# Designing a minibinder against a Ferrimonas DUF406 family protein

The surface this binder covers on its target, a DUF406 family protein from Ferrimonas, is mostly helical: a strip of alanine, leucine and methionine side chains, with a loop at one end and charged residues alongside. The binder has 84 residues and meets this surface with its first and fourth helices. All structures and binding effects described here are computed, not measured.

Target sequence: MESKTQDLITECCGAYMDVGAVISEEDTVLSLPITAASEADARAEFEKLEAAAKARFADVQTDAQWQQETGTLQARLVFSCAAERLIFEMQLN

Starting binder: SRMRIMIMIERSKRILGSPKAIAAFERFANRAMASDRDDEINALANEGKASIAGFSPKTAKHGIALVDGLRDLIIEVKAAERNS

At the start, binder helix 1 lays Ile7 and Met8 against target Met90, while Arg11 and Ile15 meet target Leu86 and nearby acidic side chains. Helix 4 brings Lys61, His62 and Leu66 to the region of target Cys81 and Ala83, and its Asp72 forms a salt bridge with target Arg56. Each variant makes one replacement in the baseline, meaning the best design so far.

## 1. R14K

Under R14K, predicted affinity for the target holds steady. Arg14, on binder helix 1, rests against target Glu25, whereas lysine meets target Tyr16, and binder Ile15 also loses touch with Glu25. The positive charge is preserved, and the new contact may offset those lost. The baseline keeps arginine.

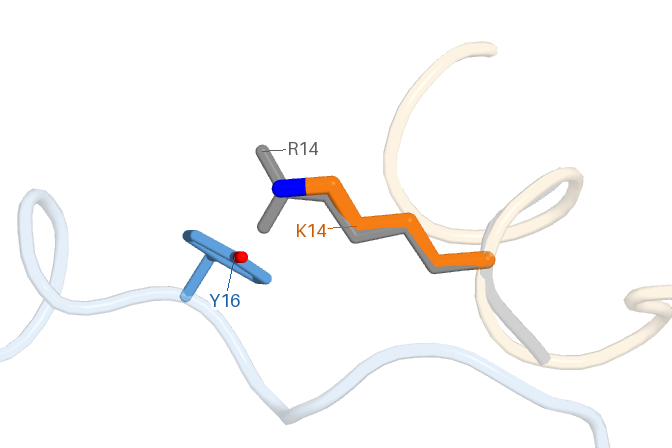
R14K near target Tyr16, with the old side chain in gray, the new one in orange and target residues in blue. Dashes in these pictures mark polar contacts in a single prediction; a bond that most other predictions lack is treated as absent in the text.

## 2. R4K

Variant R4K behaves as an improved binder in the prediction. Arg4, on helix 1, hydrogen bonds to the backbone of target Met90 and Asn93 and lies against Asn93. Lysine gives up the Asn93 hydrogen bond but packs against both residues, so its slimmer side chain may settle more easily here. R4K joins the baseline.

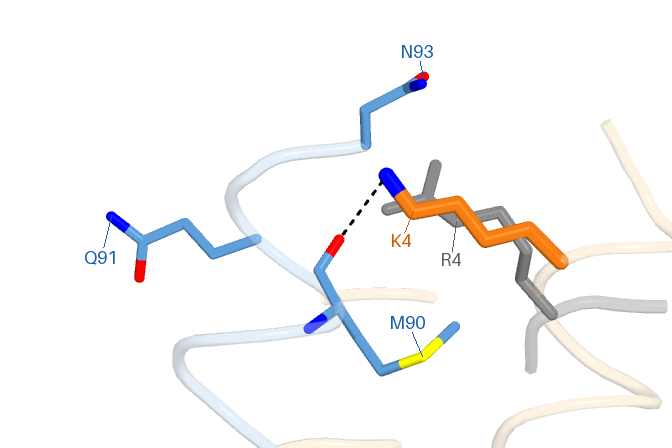
R4K with target Met90, Gln91 and Asn93.

## 3. L66W

Should the binder carry L66W, its affinity is expected to fall sharply. Leu66, on helix 4, sits against target Ala83, and with tryptophan no reliable bound arrangement emerges. An alanine lets a partner helix come close, which probably leaves too little room for an indole ring. Leucine stays.

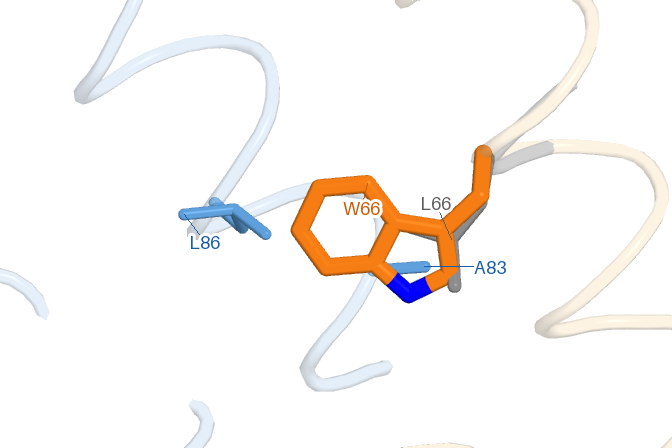
L66W with target Ala83 and Leu86.

## 4. A65G

In the presence of A65G, modelled binding appears greatly diminished. Ala65, on helix 4, only grazes target Ala83 and Ile87, yet the glycine variant cannot be placed with confidence. Such light contacts hardly explain the loss; glycine's flexibility may instead destabilize the helix. Alanine is retained.

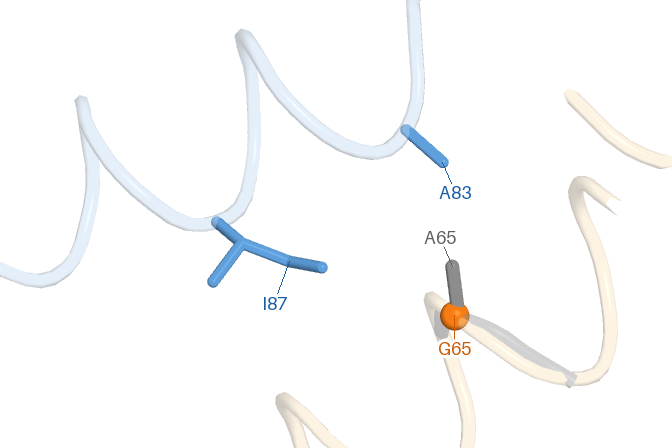
A65G with target Ala83 and Ile87.

## 5. R11H

Under R11H, computed affinity goes down steeply. Arg11, on helix 1, forms salt bridges with target Glu25 and Glu89 and leans on Leu86, although it also lies near the target's positive Arg85. Histidine keeps only the Leu86 contact. Shorter and mostly uncharged, it apparently cannot pair with the glutamates, and the baseline is unchanged.

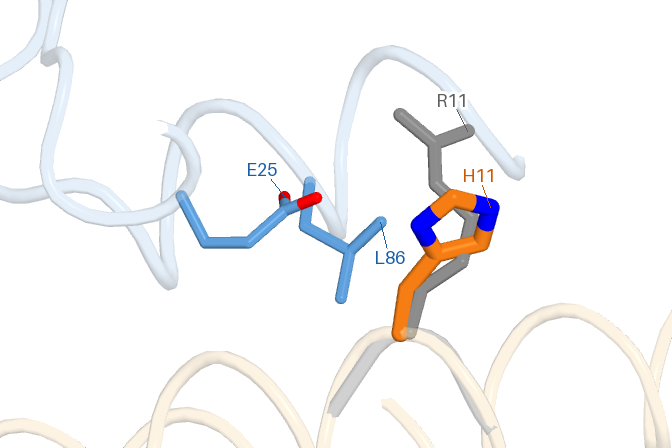
R11H with target Glu25 and Leu86.

## 6. R11D

Variant R11D is predicted to be a severely compromised binder. Aspartate still touches target Leu86, but the salt bridges vanish, the binder shifts, and its Lys4 no longer packs against target Met90. A negative charge facing Glu25 and Glu89 plausibly turns attraction into repulsion. Arg11 stays.

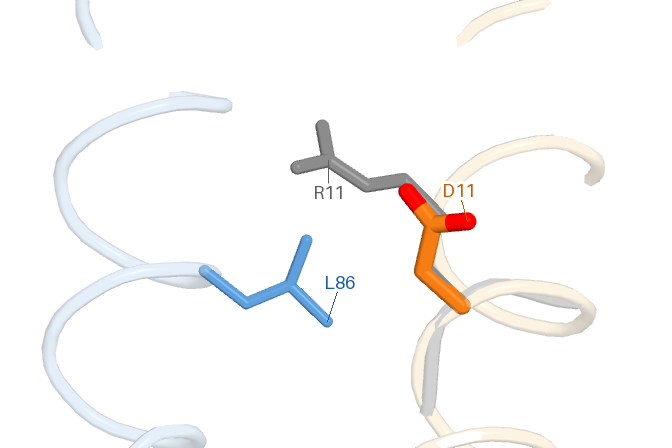
R11D with target Leu86.

## 7. S12W

Should the binder carry S12W, its predicted affinity will drop a long way. Ser12, on helix 1, just brushes target Leu86, and tryptophan leaves the complex without a dependable pose. A lightly touching residue need not have free space around it, and this one may have no room for a large ring. Serine remains.

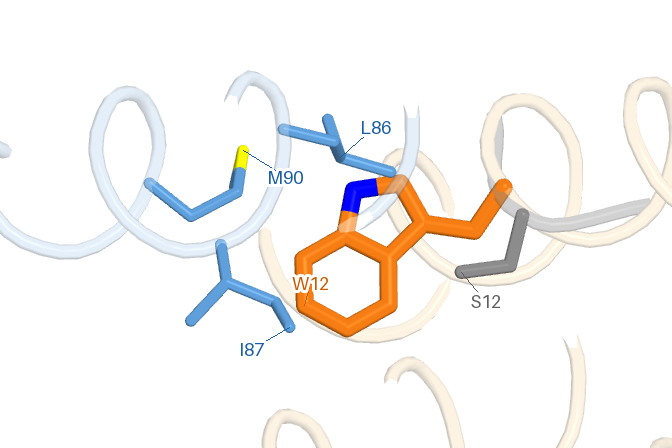
S12W with target Leu86, Ile87 and Met90.

## 8. L73R

In the presence of L73R, predicted binding appears enhanced. Leu73, on helix 4, has no consistent target contact, while arginine reaches just far enough to skim target Met90, Gln91 and Asn93. Meanwhile, binder Lys4 loses its hydrogen bond and packing with Met90.

These contacts do not account well for the gain. A long, positive side chain may simply suit the edge of this acidic target better than leucine does. L73R is carried forward alongside R4K.

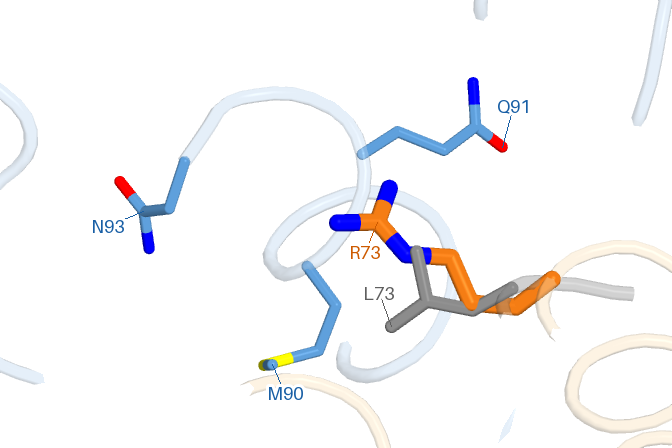
L73R with target Met90, Gln91 and Asn93.

## 9. L66G

Under L66G, modelled affinity goes down sharply. Glycine removes the side chain that covers target Ala83, and no convincing complex is found. Lost nonpolar packing and a looser helix 4 could both contribute. Together with the tryptophan result, this suggests a narrow range of acceptable sizes, and Leu66 is kept.

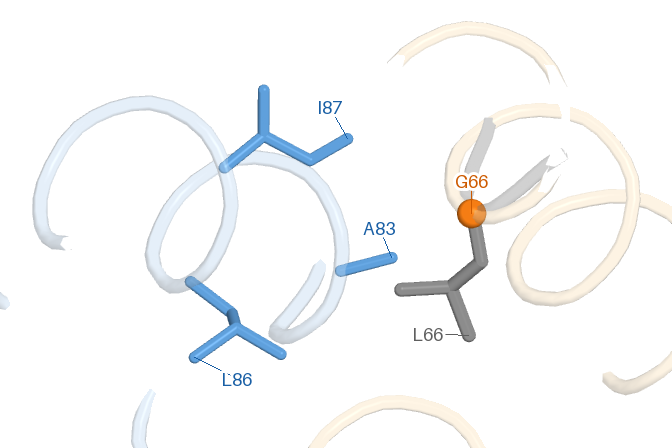
L66G with target Ala83, Leu86 and Ile87.

## 10. H62N

Variant H62N comes out of the computation as an improved binder. His62, on helix 4, lies against target Cys81, Ala82 and Ala83. Asparagine keeps the Ala83 contact and hydrogen bonds to the backbone of both alanines. Elsewhere, binder Lys61 gains contact with target Ser80, and binder Met8 leaves target Met90.

The alanines begin a target helix, where backbone NH groups lack their usual helical partners. Asparagine's small amide is well suited to capping such groups, a likely source of the gain. H62N enters the baseline.

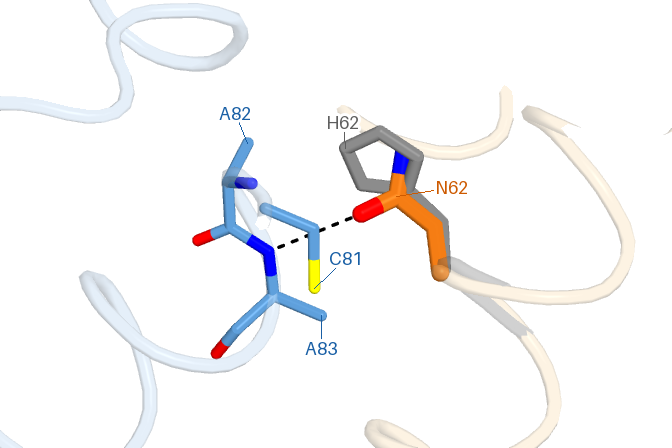
H62N with target Cys81, Ala82 and Ala83.

## 11. K61E

Should the binder carry K61E, its affinity is expected to hold steady. Lys61, on helix 4, lies along Ser80 and Cys81 in the target loop, and glutamate retains only the Cys81 contact. Neither the sign of the charge nor the Ser80 contact seems to matter much. The baseline keeps lysine.

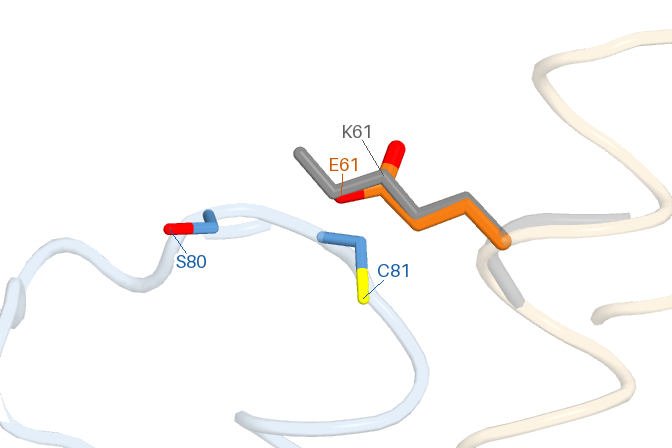
K61E with target Ser80 and Cys81.

## 12. N62Y

In the presence of N62Y, computed binding appears much weaker. The amide that bonds to the backbone of target Ala82 and Ala83 is gone, and the binder's placement becomes uncertain. Tyrosine can form hydrogen bonds too, but its hydroxyl sits beyond a bulky ring, probably too far out to substitute. Asn62 stays.

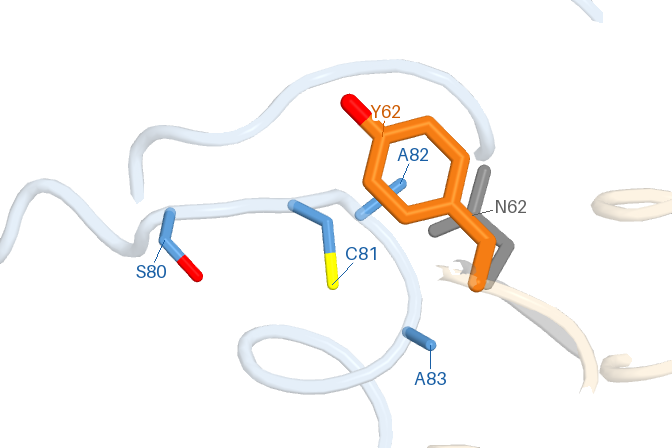
N62Y with target Ser80, Cys81, Ala82 and Ala83.

## 13. L66Y

Under L66Y, predicted affinity goes down heavily. Leucine sits against target Ala83, whereas tyrosine yields no trustworthy pose from which to read contacts. A rigid ring may fit poorly here, and burying its hydroxyl against nonpolar side chains would add a further cost. The replacement is not kept.

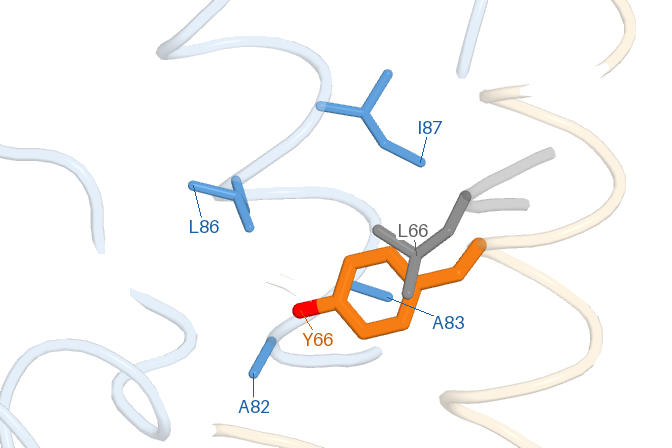
L66Y with target Ala82, Ala83, Leu86 and Ile87.

## 14. K4F

Variant K4F is modelled as a binder equivalent to the baseline. By now, binder Lys4 makes only glancing contact with target Met90 and Asn93. Phenylalanine rests on Asn93, and binder Met8 regains Met90, with no clear net benefit. Position 4 seems fairly tolerant in this background, and lysine remains.

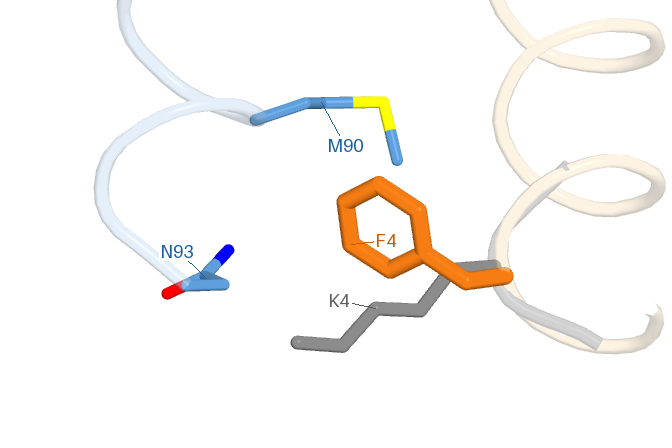
K4F with target Met90 and Asn93.

## 15. L66F

Should the binder carry L66F, its computed affinity will fall. Phenylalanine keeps leucine's contact with target Ala83 and adds Leu86 and Ile87, but binder Arg11 and Arg14 both stop packing against target Glu25. The larger ring may gain local contact at the expense of how helix 1 sits. The loss is milder than with tyrosine, consistent with a penalty for the hydroxyl, but Leu66 stays.

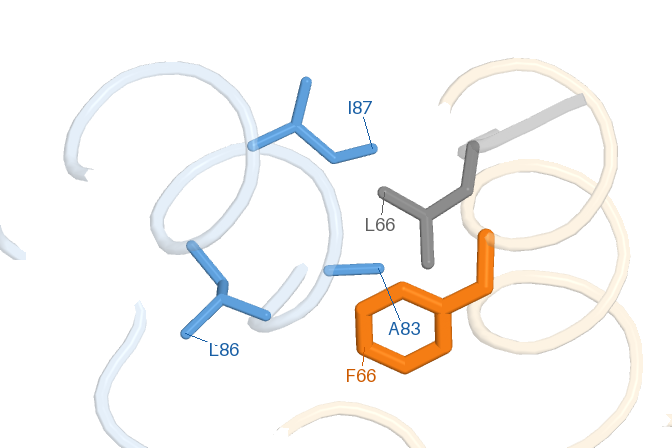
L66F with target Ala83, Leu86 and Ile87.

## 16. I15E

In the presence of I15E, predicted binding appears severely diminished. Ile15, on helix 1, nestles against target Glu25, Ala82 and Leu86, and the glutamate variant has no well-defined bound position. The likely trouble is a carboxylate pushed onto a nonpolar patch beside another acid. Isoleucine is retained.

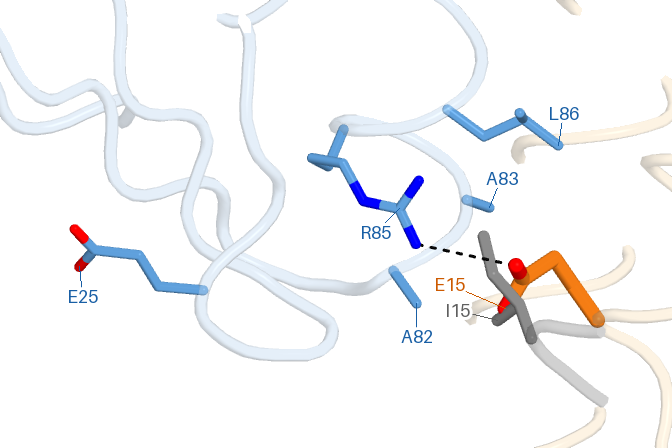
I15E with target Glu25, Ala82, Ala83, Arg85 and Leu86.

## 17. R11Q

Under R11Q, modelled affinity goes down. In the current baseline, Arg11 packs against target Glu25, Leu86 and Met90 and forms salt bridges with Glu25 and Glu89. Glutamine holds only Leu86. Binder Arg14 and Ile15 also lose Glu25 and binder Lys61 loses target Ser80, although binder Met8 returns to Met90.

The drop is smaller than those for histidine and aspartate on an earlier baseline, but all three point to the value of the salt bridges. Arginine stays.

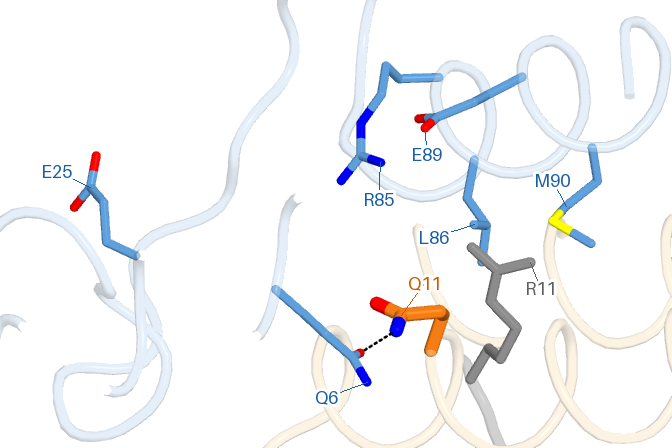
R11Q with target residues including Glu25, Arg85, Leu86, Glu89 and Met90.

## 18. A65M

Variant A65M behaves as a compromised binder in the prediction. Alanine lightly touches target Ala83, Glu84 and Ile87. Methionine extends to target Phe57 and packs against Glu84, while binder Lys61 loses target Ser80. The extra bulk may nudge helix 4 out of place. Given the glycine result, this position seems to prefer a small, helix-forming residue, and Ala65 is kept.

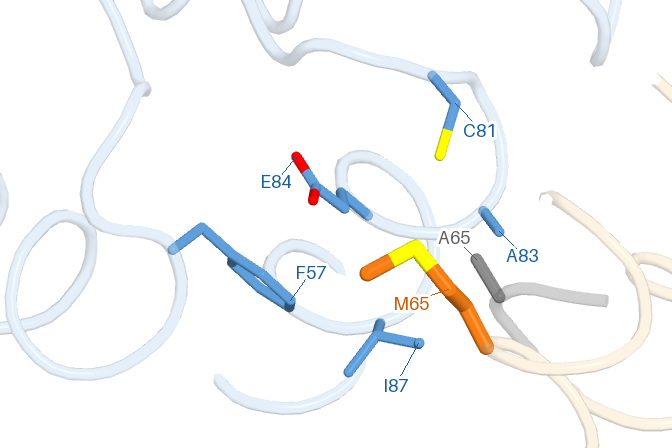
A65M with target Phe57, Cys81, Ala83, Glu84 and Ile87.

## What this target wants from a binder

The best design is the one from variant 10, carrying R4K, H62N and L73R. It is predicted to bind far better than the starting design, and its interface is modelled with confidence.

Final binder: SRMKIMIMIERSKRILGSPKAIAAFERFANRAMASDRDDEINALANEGKASIAGFSPKTAKNGIALVDGLRDRIIEVKAAERNS

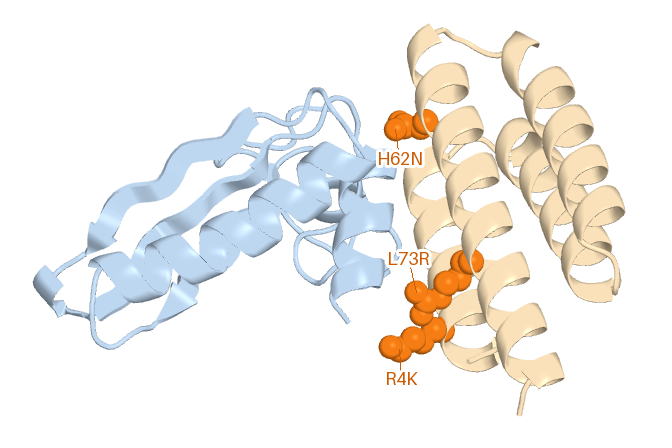
The whole final complex, with the target in pale blue, the binder in pale orange and the side chains changed by R4K, H62N and L73R as orange spheres.

On binder helix 1, the predictions favor arginine at position 11, long enough to lie across target Leu86 and pair with Glu25 and Glu89. They also favor a nonpolar side chain such as isoleucine at position 15, against target Ala82 and Leu86. On helix 4, they favor a close fit around target Ala83: asparagine at 62 to bond with the backbone, alanine at 65 and leucine at 66. Binder Ile7 against target Met90 and binder Asp72 paired with target Arg56 persist in the final model, but no variant tests their importance.

The edges allow more choice. Arginine is favored over leucine at binder position 73, and lysine over arginine at 4, where phenylalanine later does about as well. Lysine at 14 and glutamate at 61 make little predicted difference.

The predictions argue against giving up the salt bridges of Arg11, placing an acid at 11 or 15, or putting glycine at 65 or 66. They also disfavor the bulkier residues tried at 12, 62, 65 and 66. Even where a larger side chain makes new contacts, as Met65 and Phe66 do, contacts elsewhere are lost and predicted binding weakens.